# A minibinder along the strand edge of a DUF1257 protein

The starting design is an 89-residue minibinder that lays one strand alongside a strand of its target, a DUF1257 domain-containing protein from Myxococcia. All structures and binding effects here come from computation, not measurement.

Target: MNKMKKKIAHDWNCRILSCACRPTQLAEHDMSHFTTVETKIKNIARLEQVLEELGHKFTKAEAGQKVLVKGYLGQTTEADLVIHASKTYEIGVNIDAETGSATFVADWEFIEQTAGYDQGEFTRGVMQRYAYHTVKDEISKRGYTLEEETVDDDNHIHVTVSSWSD

Starting design: QFFPYLKLKEKGGAPRFTLTIEPLKDVKDYSELDKFNEEMKPLYDEFIEEFDKQKGSKKASKKLKKLGKEIEKKQNKFIKDNPQYFPNQ

Modelled complex:
């Protein structure tokens, strides 16, 4: 096996076939209603693109700084990026220093009351669009042809790929 | 968590594959999925390597067809053996 070809095949499997989002909620503190959803999103630029496509407004922190995320009763927490989900309640995005992965932090009870979507709808919508772009970019990068692509009502992504290019 | 289902297809000509990415149920323990993914890595790697060789070909090679069948069998067995991950129990 050529060392270079084996490395390329490994990268494909790591990027496409290992794509996963695992929501996890931490126990709430007595003085805070913020809870965290963990993801395996590591391409933050792609996440930003997804947020724009879904119509989410957001503000990025300047390098070395944090932005405030609004919660219940004027409570705030810090994040690397804040999504302006509603006038009064926001969703924060933090980059885990150990894993490099994005996490979402919010007061989800009040997001759900004001933003027009719940935690599951937000997370699934973001992860679906992120996975779609990940698949599309890897197909294009390898010079494959994407012949069919659909996303069904059950959030299954269906693609048909050929190696043939004219 | 998502489950990628890969299937080799031939459409009277050049080889194709489909990829169906299915969201899984939220569960506390994904250890069986992690084991499956590790087991499948060399098979997926070999499939993609062989698929890359098919560029411009009018038919799938015998090796690609064999890999496709093996991958499909293992994916189907995993789904059957692990209903706890899939929405339709």
């Amino acid at each position: 096996m050529n060392k270079m070809k084996k490395k390329i095949a490994h990268d494909w499997n790591c990027r496409i076939l290992s794509c996963a989002c695992r929501p996890t909620q931490l126990a709430e503190h007595d003085m805070s209603h913020f809870t965290t959803v963990e993801t395996k999103i590591k391409n933050i630029a792609r996440l930003e693109q997804v947020l724009e496509e879904l119509g989410h407004k957001f503000t990025k922190a300047e390098a070395g700084q944090k932005v405030l995320v609004k919660g219940y009763l004027g409570q705030t927490t810090e994040a690397d990026l804040v999504i302006h989900a509603s006038k009064t309640y926001e969703i924060g995005v933090n980059i885990d220093a150990e894993t490099g992965s994005a996490t979402f932090v919010a007061d989800w009870e009040f997001i759900e009351q004001t933003a027009g979507y719940d935690q599951g709808e937000f997370t699934r919508g973001v992860m679906q669009r992120y996975a779609y772009h990940t698949v599309k970019d890897e197909i294009s990068k390898r010079g494959y042809t994407l012949e069919e692509e659909t996303v069904d009502d059950d959030n299954h992504i269906h693609v048909t790929v050929s190696s043939w290019s004219d | 968590q998502f489950f990628p289902y890969l299937k080799l297809k031939e459409k009277g000509g050049a080889p194709r594959f489909t990829l169906t990415i299915e969201p899984l149920k939220d569960v506390k323990d994904y250890s069986e999925l992690d084991k499956f993914n590790e087991e499948m890595k060399p098979l997926y790697d070999e499939f993609i390597e062989e698929f890359d060789k098919q560029k411009g070909s009018k038919k799938a090679s015998k090796k690609l067809k064999k890999l496709g069948k093996e991958i499909e069998k293992k994916q189907n067995k995993f789904i059957k053996d692990n209903p706890q991950y899939f929405p339709n129990q």

Binder Phe17, Leu19 and Ile21 form backbone hydrogen bonds with target Val161, Val159 and Ile157, respectively. A binder helix brings Phe51 and Asp52 against target Tyr144. Each step modifies the current lead, initially this design, and is carried forward only if it ranks better.

## The paired strand and its neighboring helix

Step 1 changes Phe17 to Trp, Glu49 to Thr and Phe51 to Tyr. Phe17 rests on target Trp12 and Val161, Glu49 grazes target Lys6 and Ala9, and Phe51 covers target Tyr144, Ser162 and Ser163. The ranking holds about level. Trp17 adds target Tyr144, while Tyr51 reaches target Trp164 and hydrogen-bonds to the Ser163 backbone, without evident net benefit.

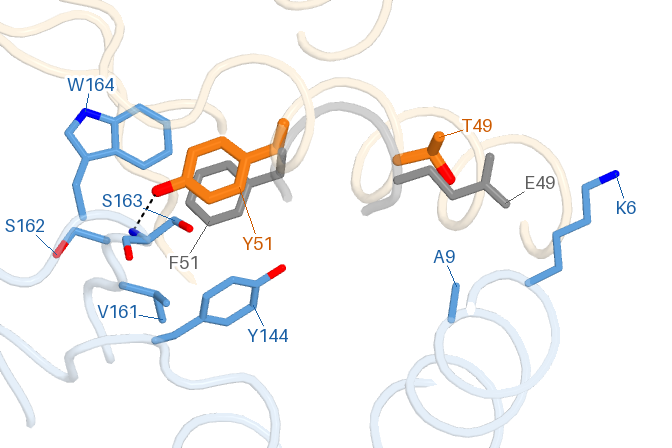
Phe51 to Tyr and Glu49 to Thr, with old side chains gray, new ones orange, and target residues including Lys6, Tyr144 and Ser163 blue. Here and below, any dashes link polar atoms that lie close in one sampled model; the text follows the consensus of the predictions, so the two can differ.

Step 2 pairs Phe17 to Pro, beside target Val161, with Asp52 to Asn. Asp52 salt-bridges target Arg142 and hydrogen-bonds to target Tyr144. The variant ranks far worse and has no reliable placement. Proline lacks the amide hydrogen used in strand pairing, a plausible cause, though the lost charge may contribute.

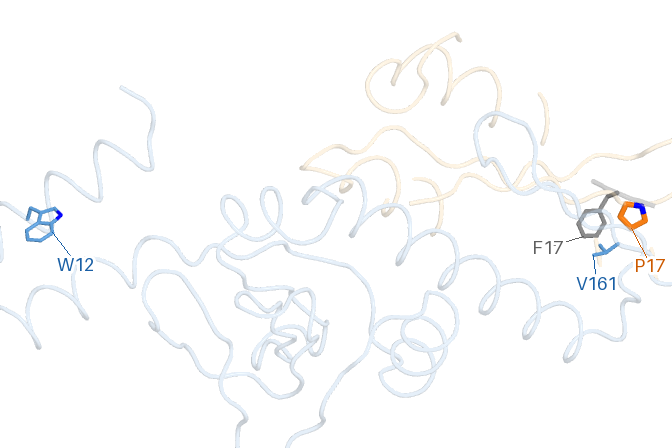
Phe17 to Pro beside target Trp12 and Val161.

Step 3 makes Phe17 to Lys and Phe51 to Leu, replacing the rings against target Trp12 and Tyr144. Binding is predicted to be far weaker, and the docking is uncertain. Either a charge in a nonpolar site or the smaller helix side chain could be responsible.

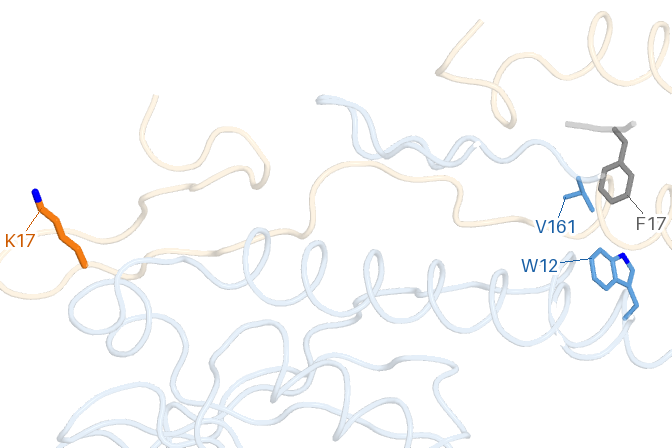
Phe17 to Lys, overlaid on the earlier pose, near target Trp12 and Val161.

Step 4 combines Gln1 to Arg, Arg16 to Val and Phe51 to Trp. Gln1 bonds backbone-to-backbone with target Cys21, Arg16 salt-bridges target Glu147, and Phe51 meets target Tyr144. The set is predicted to be very harmful, leaving no trustworthy arrangement. The missing salt bridge and the bulkier ring are both suspects.

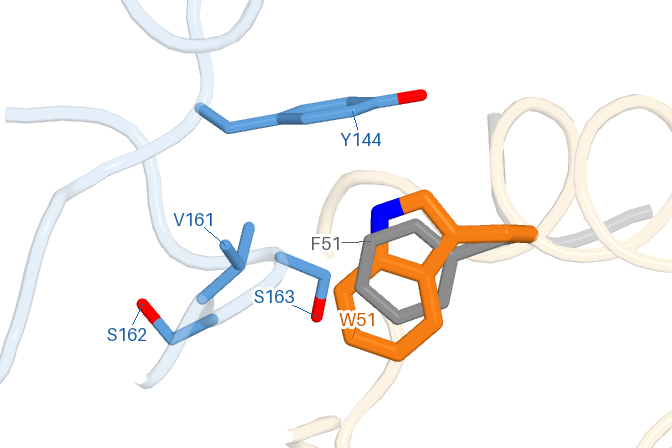
Phe51 to Trp among target Tyr144, Val161, Ser162 and Ser163.

## Loop and helix contacts

Step 5 changes Phe2 to Met, Thr20 to Arg and Asp52 to Glu, which touch target Met127, His158 and Arg142, respectively. It ranks about the same. Met2 adds target Gln128, Arg20 meets target His158 without the former hydrogen bond, and Glu52 keeps target Tyr144 but loses the salt bridge. Those lost bonds seem dispensable in this combination.

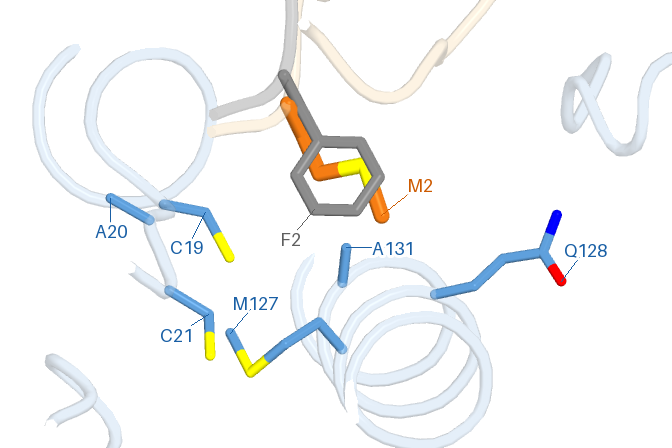
Phe2 to Met near target Cys21, Met127 and Gln128.

Step 6 is Gln54 to Leu, where the glutamine only brushes target Ser163. The substitution is predicted to be harmless, without being helpful. Leu54 settles against that serine, whose small polar side chain probably offers leucine little.

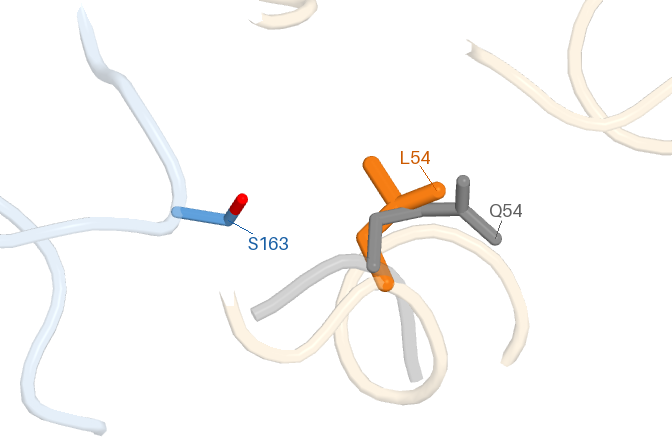
Gln54 to Leu beside target Ser163.

Step 7 brings Ala14 to Gly, Pro15 to Ser and Phe51 to His. Ala14 touches target Trp164, while Pro15 skims target Ser162 and Ser163, which Phe51 also contacts. This variant is predicted to bind far worse, with no dependable pose. A more flexible strand entrance or a more polar ring might explain it.

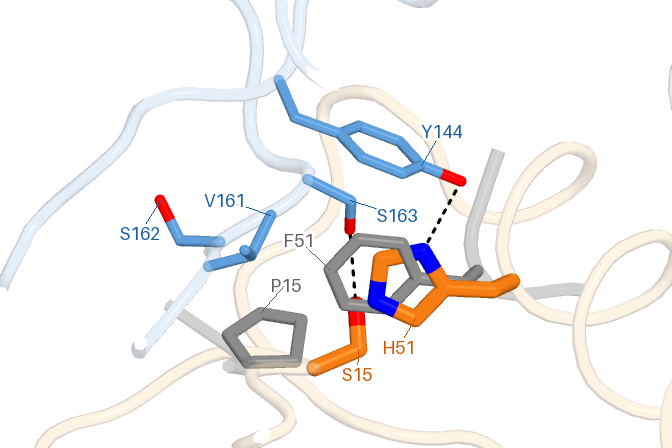
Phe51 to His and Pro15 to Ser near target Tyr144, Ser162 and Ser163.

Step 8 changes Ile21 to Lys, Glu22 to Asp and Lys55 to Arg, whose target partners are Ile157, His156 and Ser163, respectively. It ranks far worse, and its contacts cannot be assigned reliably. Charging the paired strand at position 21 is the most drastic change and a likely, unisolated cause.

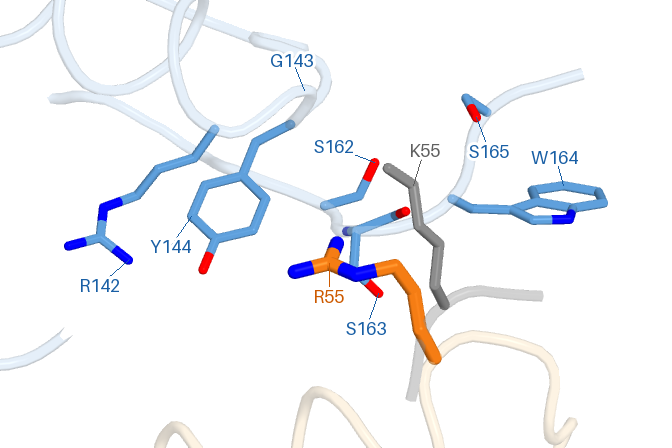
Lys55 to Arg, overlaid on the earlier pose, near target Tyr144, Ser163 and Trp164.

Step 9 tries Ile48 to Phe, a helix residue lying against target Trp12. The ranking scarcely moves. Phe48 keeps the same partner, suggesting that either nonpolar shape serves.

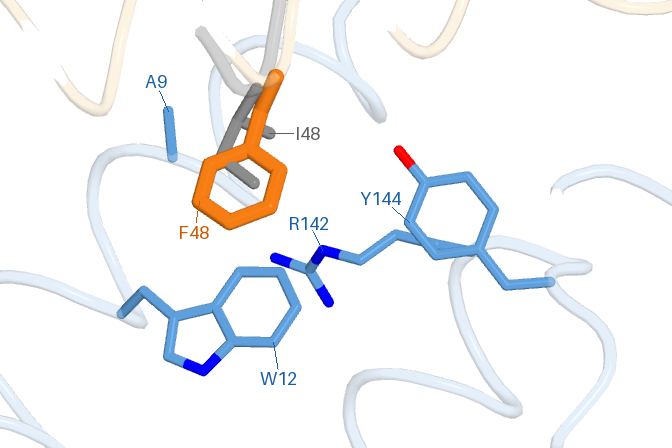
Ile48 to Phe among target Ala9, Trp12, Arg142 and Tyr144.

## Side chains on and around the strand

Step 10 makes Gln1 to Met, beside target Cys21, and Phe17 to Leu, against target Trp12 and Val161. Predicted binding is about unchanged. Met1 moves to target Arg22, and Leu17 loses target Trp12 while keeping its packing and backbone bond with target Val161. Position 17 apparently needs no aromatic ring.

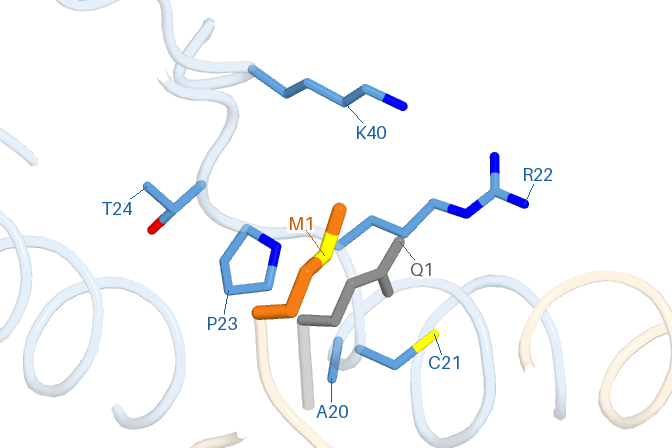
Gln1 to Met near target Cys21, Arg22 and Pro23.

Step 11 pairs Phe17 to Met with Thr20 to Ile. Phe17 lies on target Trp12 and Val161, and Thr20 hydrogen-bonds to target His158. The pair ranks better and becomes the current lead. In a shifted pose, Met17 contacts target Tyr144 and Val161 with strand pairing intact, and Ile20 spans target His156 and His158. Flexible methionine and strand-favoring isoleucine may both improve the fit, but their effects are not separated.

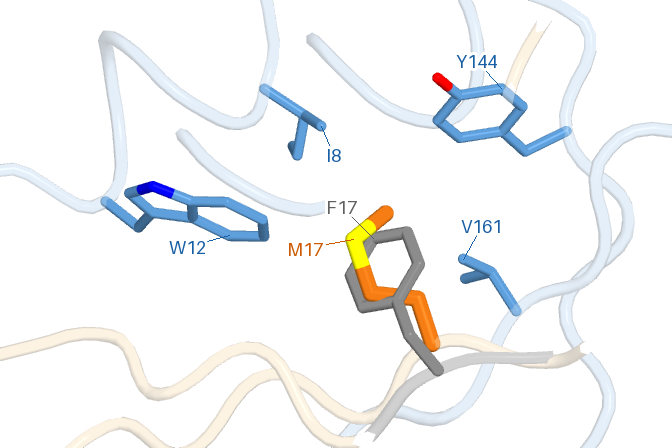
Phe17 to Met among target Ile8, Trp12, Tyr144 and Val161.

Step 12 is Tyr44 to Phe, removing the hydroxyl from a ring that now touches target Ala9. It ranks level with the current lead. The binder shifts and Phe44 has no lasting target contact, so this contact probably matters little.

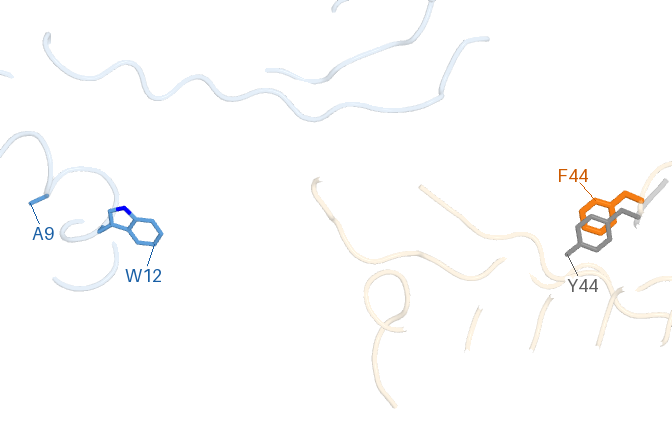
Tyr44 to Phe near target Ala9 and Trp12.

Step 13 changes Leu19 to Ala, where the leucine now leans on target Ile8 and Trp12. Predicted binding stays much the same. The pose moves and Ala19 gives up that packing but retains the backbone bond to target Val159, which may be this position's main contribution.

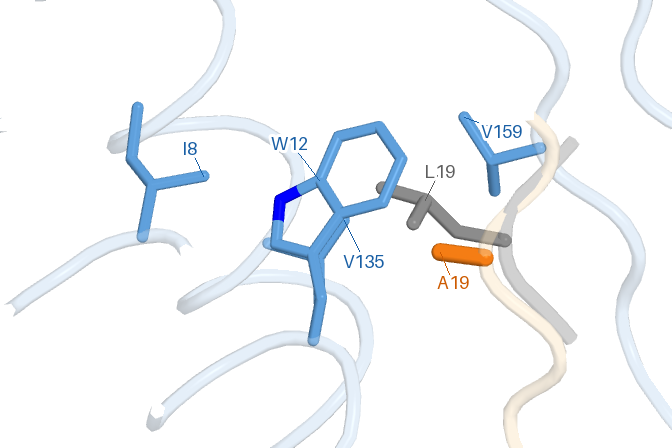
Leu19 to Ala among target Ile8, Trp12, Val135 and Val159.

## The amino terminus and the strand's exit

Step 14 is Phe2 to Glu. In the current lead, Phe2 nestles against target Trp12, Ala131 and Val135. The variant is predicted to bind more tightly and is carried forward. Glu2 makes no persistent target contact, but the binder repositions, bringing its Pro23, Leu24 and Ile48 to target Asn155, Arg124 and Arg142, respectively. Releasing the terminus may allow better seating, though the local contacts do not explain the gain.

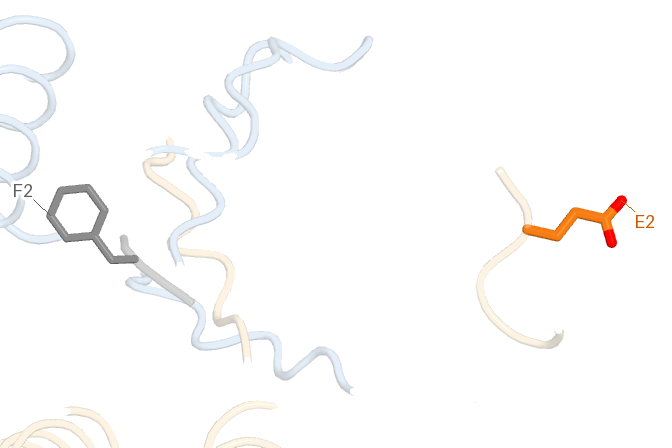
Phe2 to Glu, with the old binder overlaid on the new pose and no target residue near enough to draw.

Step 15 combines Tyr5 to Pro, Ile20 to Phe and Ile21 to Leu. Tyr5 grazes target Met4, and Ile20 spans target His156 and His158. Ile21 fits against target Ala131, Tyr132 and Val135, its backbone bonding to target Gln128. The result ranks far worse. In the altered pose, Pro5 has no stable target contact, Phe20 trades target His156 for Arg15, and Leu21 stays paired but loses target Ala131 and Gln128. Losing adjacent beta-branched residues may unsettle the strand, although proline could also distort its own strand.

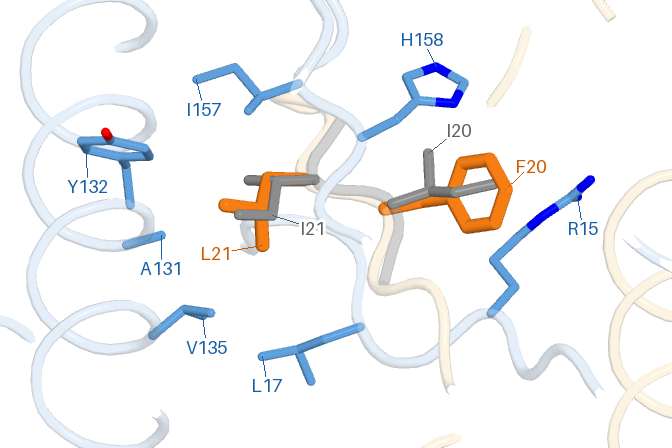
Ile21 to Leu and Ile20 to Phe near target Arg15, Tyr132, Val135 and His158.

Step 16 changes Gln1 to Met, Glu22 to Arg and Asp29 to Phe. Gln1 now touches target Lys5, Glu22 salt-bridges target Arg15 and meets target His156, and Asp29 has no regular target partner. The set ranks better and becomes the current lead. As the pose shifts, Met1 reaches target Met127 and Leu19 meets target Val135. Arg22 keeps target His156 without the salt bridge, and Phe29 remains unengaged. The new nonpolar packing may help, but no single substitution can be credited.

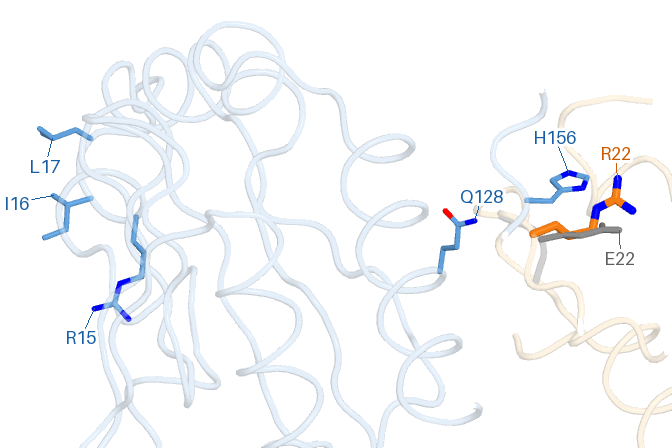
Glu22 to Arg near target Arg15, Gln128 and His156.

## The interface as a whole

The best design overall is that of step 16, which ranks far better than the start. It carries Gln1 to Met, Phe2 to Glu, Phe17 to Met, Thr20 to Ile, Glu22 to Arg and Asp29 to Phe, and its interface is predicted with confidence.

Final design: MEFPYLKLKEKGGAPRMTLIIRPLKDVKFYSELDKFNEEMKPLYDEFIEEFDKQKGSKKASKKLKKLGKEIEKKQNKFIKDNPQYFPNQ

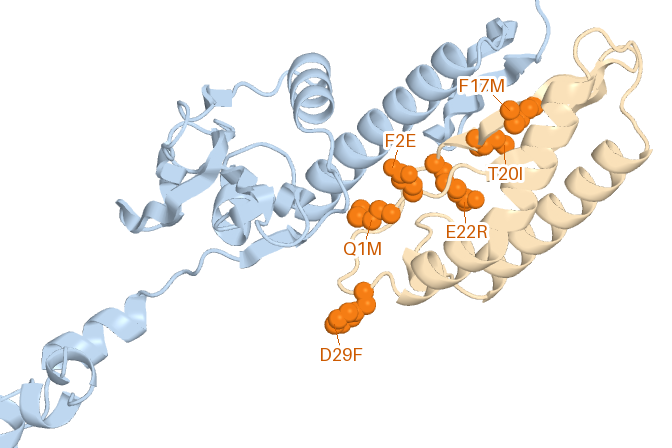
The final complex, with the target pale blue, the binder pale orange and the substituted side chains as orange spheres.

The predictions favor a binder strand paired with target Ile157, Val159 and Val161. Binder position 17 suits a nonpolar side chain: Met is retained, and Phe, Trp and Leu appear compatible. Isoleucine suits position 20, over target His156 and His158, and position 21, against the target helix at Ala131, Tyr132 and Val135. Near target Tyr144, the favored binder residues are Phe or Tyr at 51 and Asp or Glu at 52. Binder Arg16 keeps its salt bridge to target Glu147.

Binder positions 19, 44, 48 and 54 each tolerate the substitution tried alone, and position 2 is predicted to do better with Glu than with a packed Phe. The predictions argue against Pro or Lys at 17, Phe at 20, Lys or Leu at 21, and Leu, His or Trp at 51, although each appears only alongside other substitutions and so cannot be blamed individually.